# Designing a minibinder against adenylate kinase

The target is adenylate kinase from Mycoplasmatota.

Target sequence: MIRLIFLGAPGTGKGTISSYLKEQHGFFHISSGDLFRFYAKEEKTALAEEIKSYINNGLYVPDELTNRTVADFYHKNQSQDKIIFDGYPRTLNQCEYIDEIIKFTHVILLQPTDWDMIINRLSLRRSCPQCKRIYNINSVDFKPKVANLCDLCKVELIHRKDDDPSVVSTRINVYNEQTKPVIEYYKKKNLLHVVDANKSFEELYKLVLEIVNK

Starting binder: QTSKEKFYANFGGEDSEMDFFMEKAIEFAEEAKETDDEEKREELLEKIDRILKQAIKNYGYSEEKREEFINFIL

A model of the two together, with the target as the first chain:
Amino acid sequence: MIRLIFLGAPGTGKGTISSYLKEQHGFFHISSGDLFRFYAKEEKTALAEEIKSYINNGLYVPDELTNRTVADFYHKNQSQDKIIFDGYPRTLNQCEYIDEIIKFTHVILLQPTDWDMIINRLSLRRSCPQCKRIYNINSVDFKPKVANLCDLCKVELIHRKDDDPSVVSTRINVYNEQTKPVIEYYKKKNLLHVVDANKSFEELYKLVLEIVNK
Amino acid sequence: QTSKEKFYANFGGEDSEMDFFMEKAIEFAEEAKETDDEEKREELLEKIDRILKQAIKNYGYSEEKREEFINFIL
Repeated sequence: MIRLIFLGAPGTGKGTISSYLKEQHGFFHISSGDLFRFYAKEEKTALAEEIKSYINNGLYVPDELTNRTVADFYHKNQSQDKIIFDGYPRTLNQCEYIDEIIKFTHVILLQPTDWDMIINRLSLRRSCPQCKRIYNINSVDFKPKVANLCDLCKVELIHRKDDDPSVVSTRINVYNEQTKPVIEYYKKKNLLHVVDANKSFEELYKLVLEIVNK
Repeated sequence: QTSKEKFYANFGGEDSEMDFFMEKAIEFAEEAKETDDEEKREELLEKIDRILKQAIKNYGYSEEKREEFINFIL
């Protein structure tokens, strides 16, 4: 039985690895966004009505309600063998609440040794809007064969607005400041595993599997 | 191509909570375009603004990116 918390700032590969774990290894995903989508559809429970009162007014859900929502959803899915948590817990309050309900087995932090390389990688990243293939315009190995065209779809590549260095560095800094208490909480519990996000996807994926299969 | 598909081509994909609220902002924007009720439209625009202000505070979006997103969805 695996109960994994997956931590990583923008650009660390967290989303890619999480998707692969879900698709190839049967990990059940619990993410705060998916929870809110689920409860926004459910109209008859008191919990769903509390959640809808925030989201339907454009308000972010406070910790107290987020905590109860995660607990409720976890209880509905606790028969799952492997669960990965992404985007929760994200505050110390959330950690202290949920740790009394869920016995987490692993906490993995994707942390780069060279943040400038991550930021630069994102600033040079291009993607095909059709097949989603990723390119890097200054990389010999990963640049498109024809400038600004997808090798497969032959459509124009895009630079995502969220990949601009000024946006990315600010988001990384906010993430790191907000995540520090969560990291320290699980470090004190001897559950924290730090993995170097500058490694290749294959190396990162292998390390993550080795950690969770111990 | 739906508005949510356009959003994910240019934004999102890094934080599921943030992505959820940006999707709500898009839904409010689409509803604001469809309604004839000016009071309803103003209410929807205020909800969008609340989401975007929290994006700055909680996820490090700049005021410039807030304005880009508004222009993108409206």

All structures and binding changes described here are computed predictions, not measurements.

## Trial 1

In E17D+I51R, the outgoing E17 hydrogen-bonds to target S32, touches F36 and forms a salt bridge with R90, while binder I51 rests against target G58. Relative to the incumbent, here the starting design, predicted binding deteriorates.

D17 keeps the links to target S32 and R90, and R51 bonds to the target's I55 backbone. However, binder F21 loses target I55 and L59, which may outweigh the polar gains.

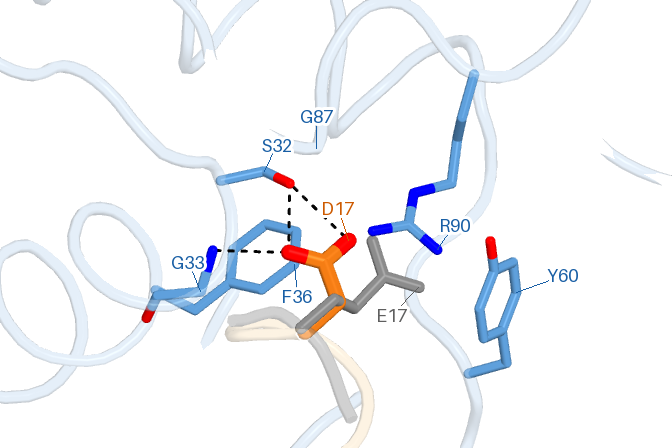
E17D, with the old side chain gray, the new one orange and target residues, including S32, F36 and R90, blue. Here and below, any dashes link polar atoms that lie close in one sampled model; the text follows the consensus of the predictions, so the two can differ.

## Trial 2

F20Y+F21I alters neighboring rings on helix 2. F20 lies against target G33, F36, R37 and I55, and F21 against target F36, I55, L59 and Y60. This variant is predicted to bind far more loosely.

The binder shifts, Y20 loses target G33, and I21 retains only target Y60. Poorer hydrophobic coverage is the likely cause.

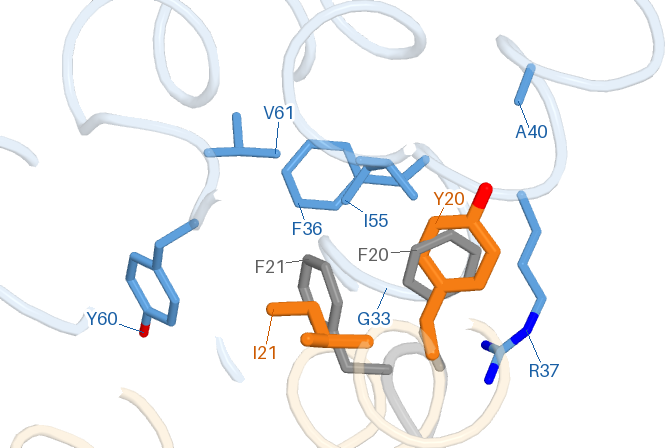
F20Y+F21I beside target F36, R37, I55 and Y60.

## Trial 3

F11Y+E17S+F20H replaces F11, which touches target K161 and D162, along with the partner of target R90 and a ring over target F36. Modelled affinity falls sharply.

Y11 keeps only its backbone bond to target R160, S17 has no salt bridge, and H20 loses target G33. Weakening charge pairing and packing together probably explains the drop.

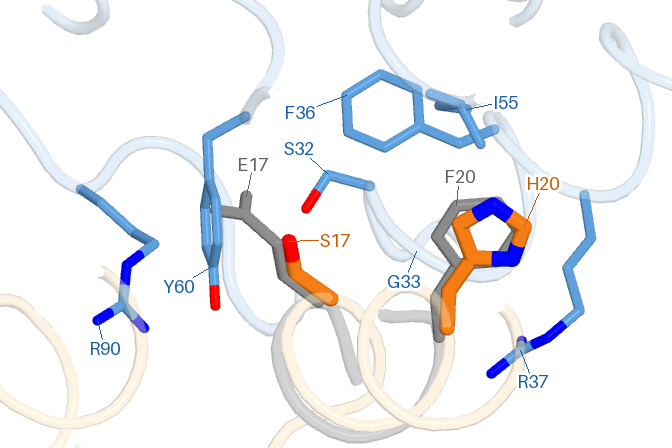
E17S+F20H near target G33, F36 and R90.

## Trial 4

F21L+K47A+E68K changes the ring spanning target F36 and Y60, a lysine bonded to the target's N56 backbone, and a glutamate grazing target K161. Introducing these substitutions lowers predicted binding.

The binder moves, L21 and K68 make no lasting contact, and A47 touches only target N57. Leucine may be too small to fill the ring's place.

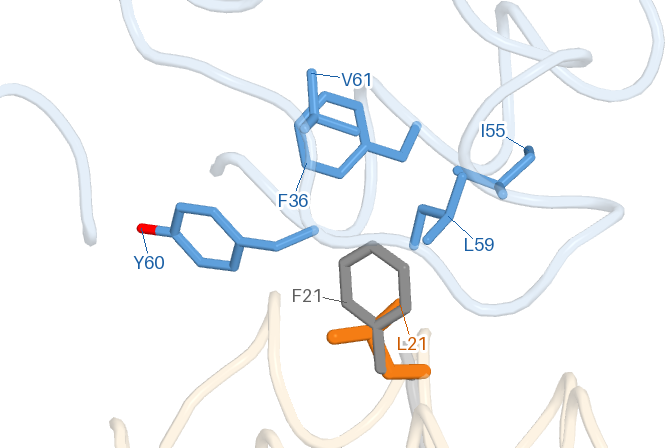
F21L with target F36, I55, L59 and Y60.

## Trial 5

F20I+K57T exchanges the ring beside target F36 and R37 and a lysine that brushes target V174 and Q178. The pair leaves computed affinity lower.

Both new residues keep the old partners, but binder F21 loses target F36. A branched isoleucine may support the neighboring packing less well than a flat ring.

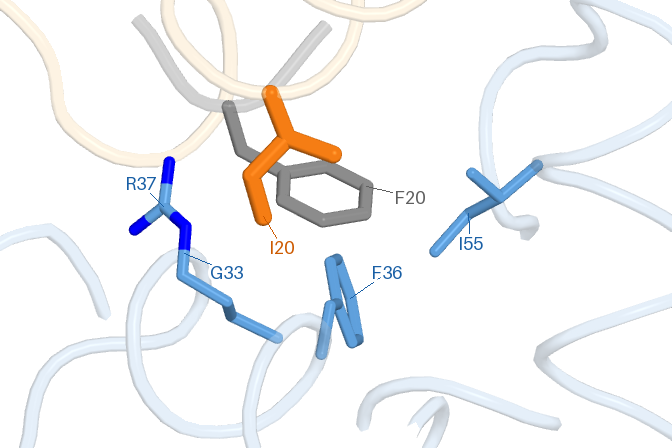
F20I among target G33, F36, R37 and I55.

## Trial 6

E17F+F20V replaces the glutamate paired with target R90 and the ring reaching target F36 and I55. In the prediction, this makes for a worse binder.

The binder repositions, with F17 meeting target F36, Y60 and V61, and V20 reaching only target G33 and R37. The new ring apparently cannot compensate for the lost salt bridge and original ring.

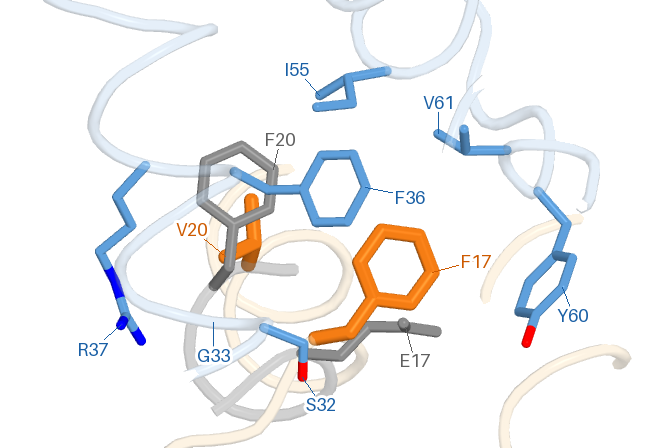
E17F+F20V near target G33, F36, R37 and Y60.

## Trial 7

In A9T+A55Q, binder A9 starts in faint contact with target I158 and R160, and A55 with target Y60. Predicted binding persists essentially unchanged, and the incumbent stays.

T9 remains marginal, while Q55 hydrogen-bonds to target Y60. That bond may only repay the cost of displacing water.

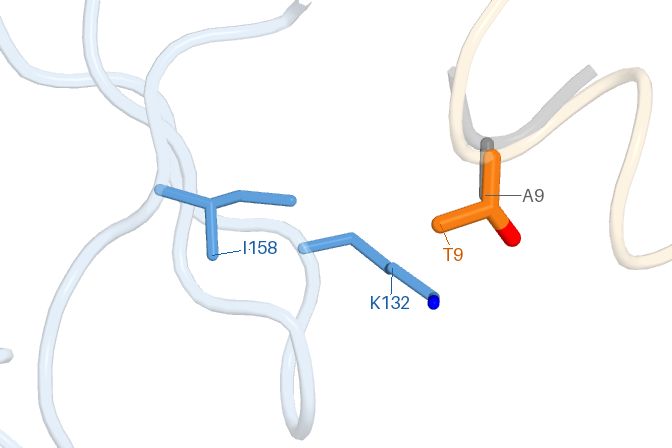
A9T with target K132 and I158.

## Trial 8

D15E+K47F+Y61Q alters residues that respectively form a salt bridge with target R90 and hydrogen bonds to the target's N56 backbone and D162. The variant is expected to bind much like the incumbent and is not kept.

Those bonds disappear, F47 leans on target N57, and binder helix 1 gains contact with target P129 and K132. The lost bonds are either dispensable or offset by the new packing, it seems.

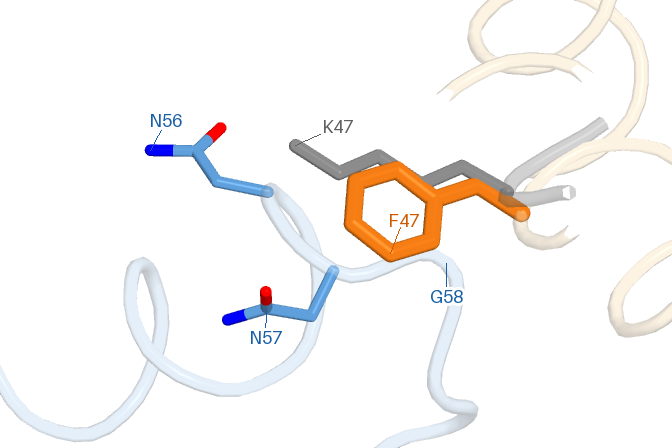
K47F beside target N56, N57 and G58.

## Trial 9

E14Y+K24V modifies a loop glutamate lying against target P10 and a helix 2 lysine skimming target I55 and N56. Predicted affinity rises, and this variant becomes the incumbent.

Y14 touches target P10 and R171, and V24 settles against target I55. The binder also shifts, bringing its Y8 onto target S127, P129 and K132. Added nonpolar contact plausibly helps, though neither substitution is tested alone.

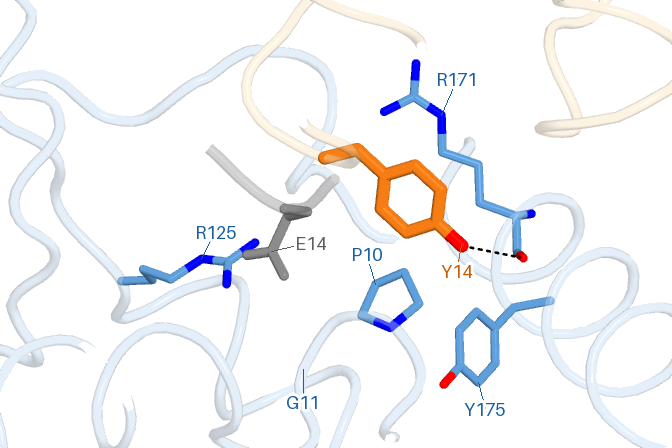
E14Y near target P10, R125 and R171.

## Trial 10

In M18F+A55D+R66M, binder M18 and A55 only graze target Y60, and binder R66 has no stable partner. Introducing the set raises predicted binding, and it is carried forward.

D55 hydrogen-bonds to target Y60, while F18 and M66 add no firm contact. Binder Y8 leaves the patch around target P129, and helix 1 gains backbone bonds along target R160–D162. Since Q55 makes a bond to the same tyrosine without benefit in trial 7, the gain may owe something to aspartate's charge or this rearrangement.

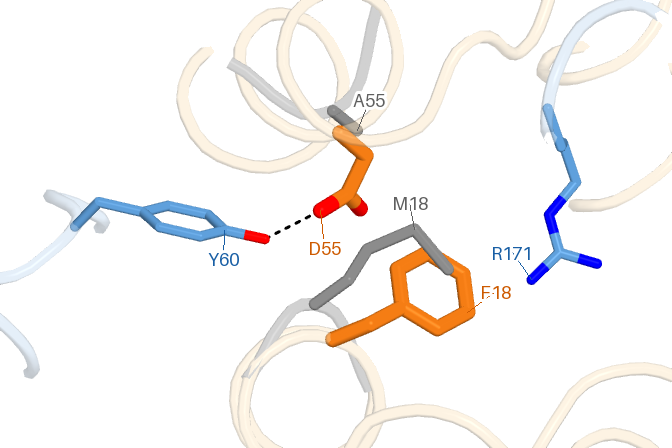
M18F+A55D with target Y60 and R171.

## Trial 11

T2S+A9L+N10L changes the noncontacting T2, the alanine near target I158, and N10, which hydrogen-bonds to the target backbone at K161 and D162. Together they leave modelled affinity lower.

L9 meets target I158 and L10 holds target K161, but binder Y8 and F11 lose their backbone bonds to target R160. A poorer fit along this target loop is the likely cost.

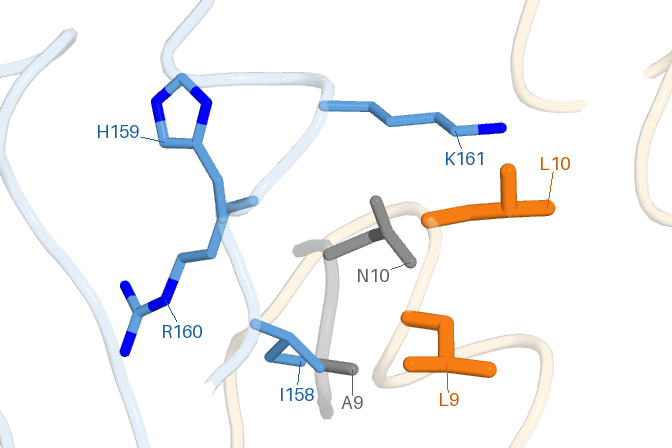
A9L+N10L along target I158–K161.

## Trial 12

N10L+R41S+K57E replaces the same asparagine, an arginine without steady target contact, and a lysine whose backbone bonds to target Q178. This makes for about the same predicted binding, so the incumbent stands.

L10 only skims the target loop, and E57 keeps the backbone bond, which needs no particular side chain. N10L alone therefore seems insufficient to explain trial 11.

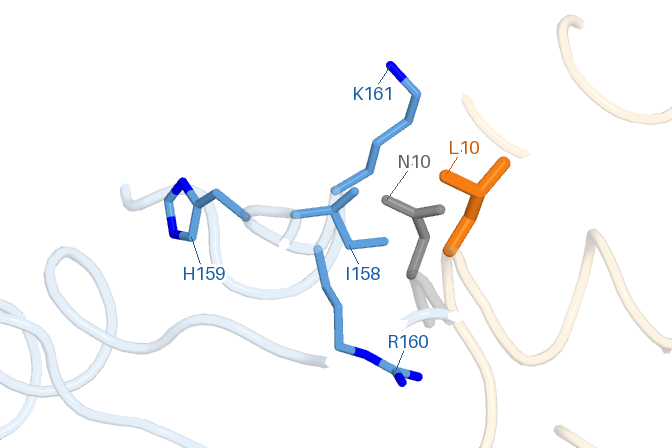
N10L beside target I158, R160 and K161.

## Trial 13

A9M+F72W enlarges the alanine near target I158 and a helix 4 ring resting on target K161. Relative to the incumbent, computed binding is about level, and neither substitution is retained.

M9 reaches target P129 while W72 disengages, possibly an even trade. As in trials 8 and 12, binder position 15 loses its salt bridge to target R90 without a net penalty.

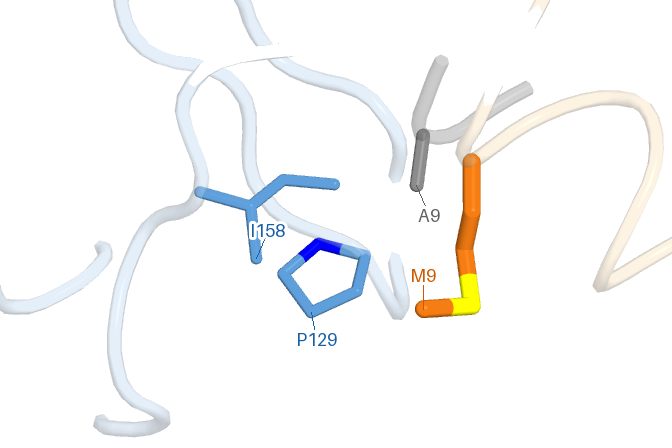
A9M with target P129 and I158.

## Trial 14

A9T+I51M changes that alanine again, along with the isoleucine against target G58. The variant is predicted to bind more loosely.

T9 hydrogen-bonds to target K132 and M51 extends to target L59, but binder F20 and F21 lose target G33 and L59, respectively. A9T is tolerated in trial 7, and both trials changing position 51 disturb F21, so a longer side chain there may compete with the ring.

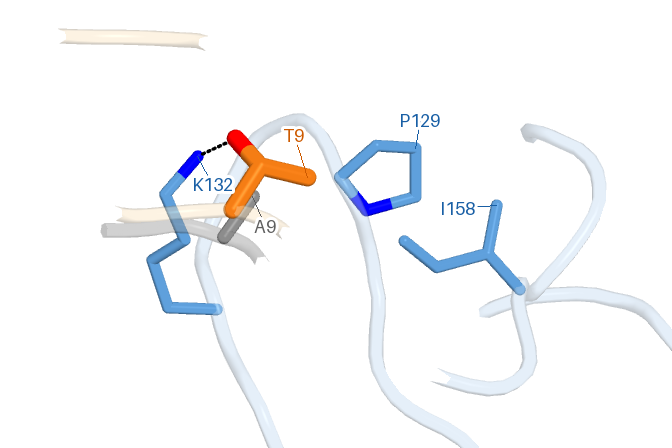
A9T near target P129, K132 and I158.

## Trial 15

R50L+D55W replaces helix 3 residues that hydrogen-bond to the target's N57 backbone and Y60, respectively. Predicted affinity falls.

L50 makes only glancing contact, W55 finds no steady partner, and binder Y59 loses its bond to target R90. These bulky hydrophobic residues appear to give up polar bonds without packing in return.

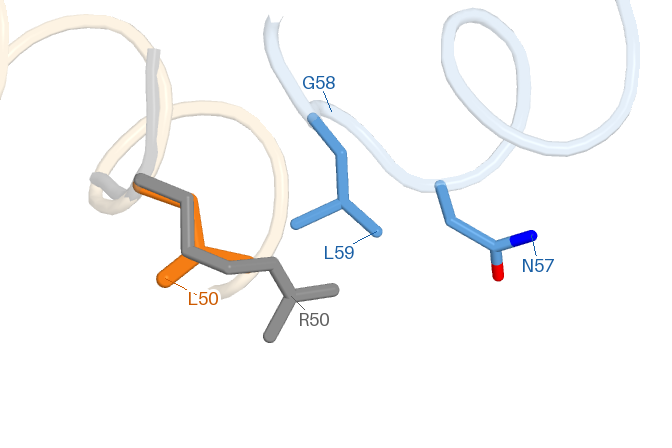
R50L beside target N57, G58 and L59.

## The final design

The best design comes from trial 10 and carries E14Y+M18F+K24V+A55D+R66M. It is predicted to bind far better than the start, with a confidently modelled interface.

Final sequence: QTSKEKFYANFGGYDSEFDFFMEVAIEFAEEAKETDDEEKREELLEKIDRILKQDIKNYGYSEEKMEEFINFIL

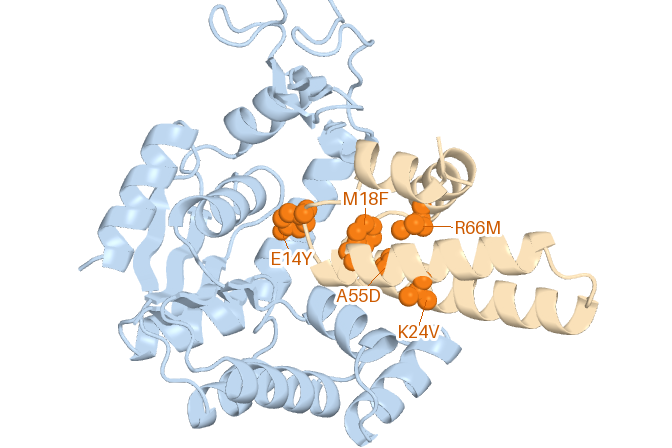
The final complex, with the target pale blue, the binder pale orange and substituted side chains as orange spheres.

## What this target wants

The predictions favor an interface built around binder helix 2. Phenylalanines at 20 and 21 cover the patch around target F36 and I55, and glutamate at 17 links target S32 and R90. Binder S16 and E23, never varied, add polar bonds to target S31 and R37, respectively.

Around this core, the favored binder has tyrosine at 14 against target P10, a small hydrophobic residue at 24 against target I55, and isoleucine at 51. Polar side chains at 50 and 55 bond to target N57 and Y60, while the backbone of binder residues 8–12 holds target R160–D162.

The predictions argue against replacing binder E17, F20 or F21, lengthening residue 51, or making 50 and 55 hydrophobic together. Positions 9, 10, 15, 47, 57, 61 and 72 tolerate change in some combinations. Because every trial combines substitutions, these preferences remain inferences, but new contacts repeatedly fail to help when the central rings lose theirs.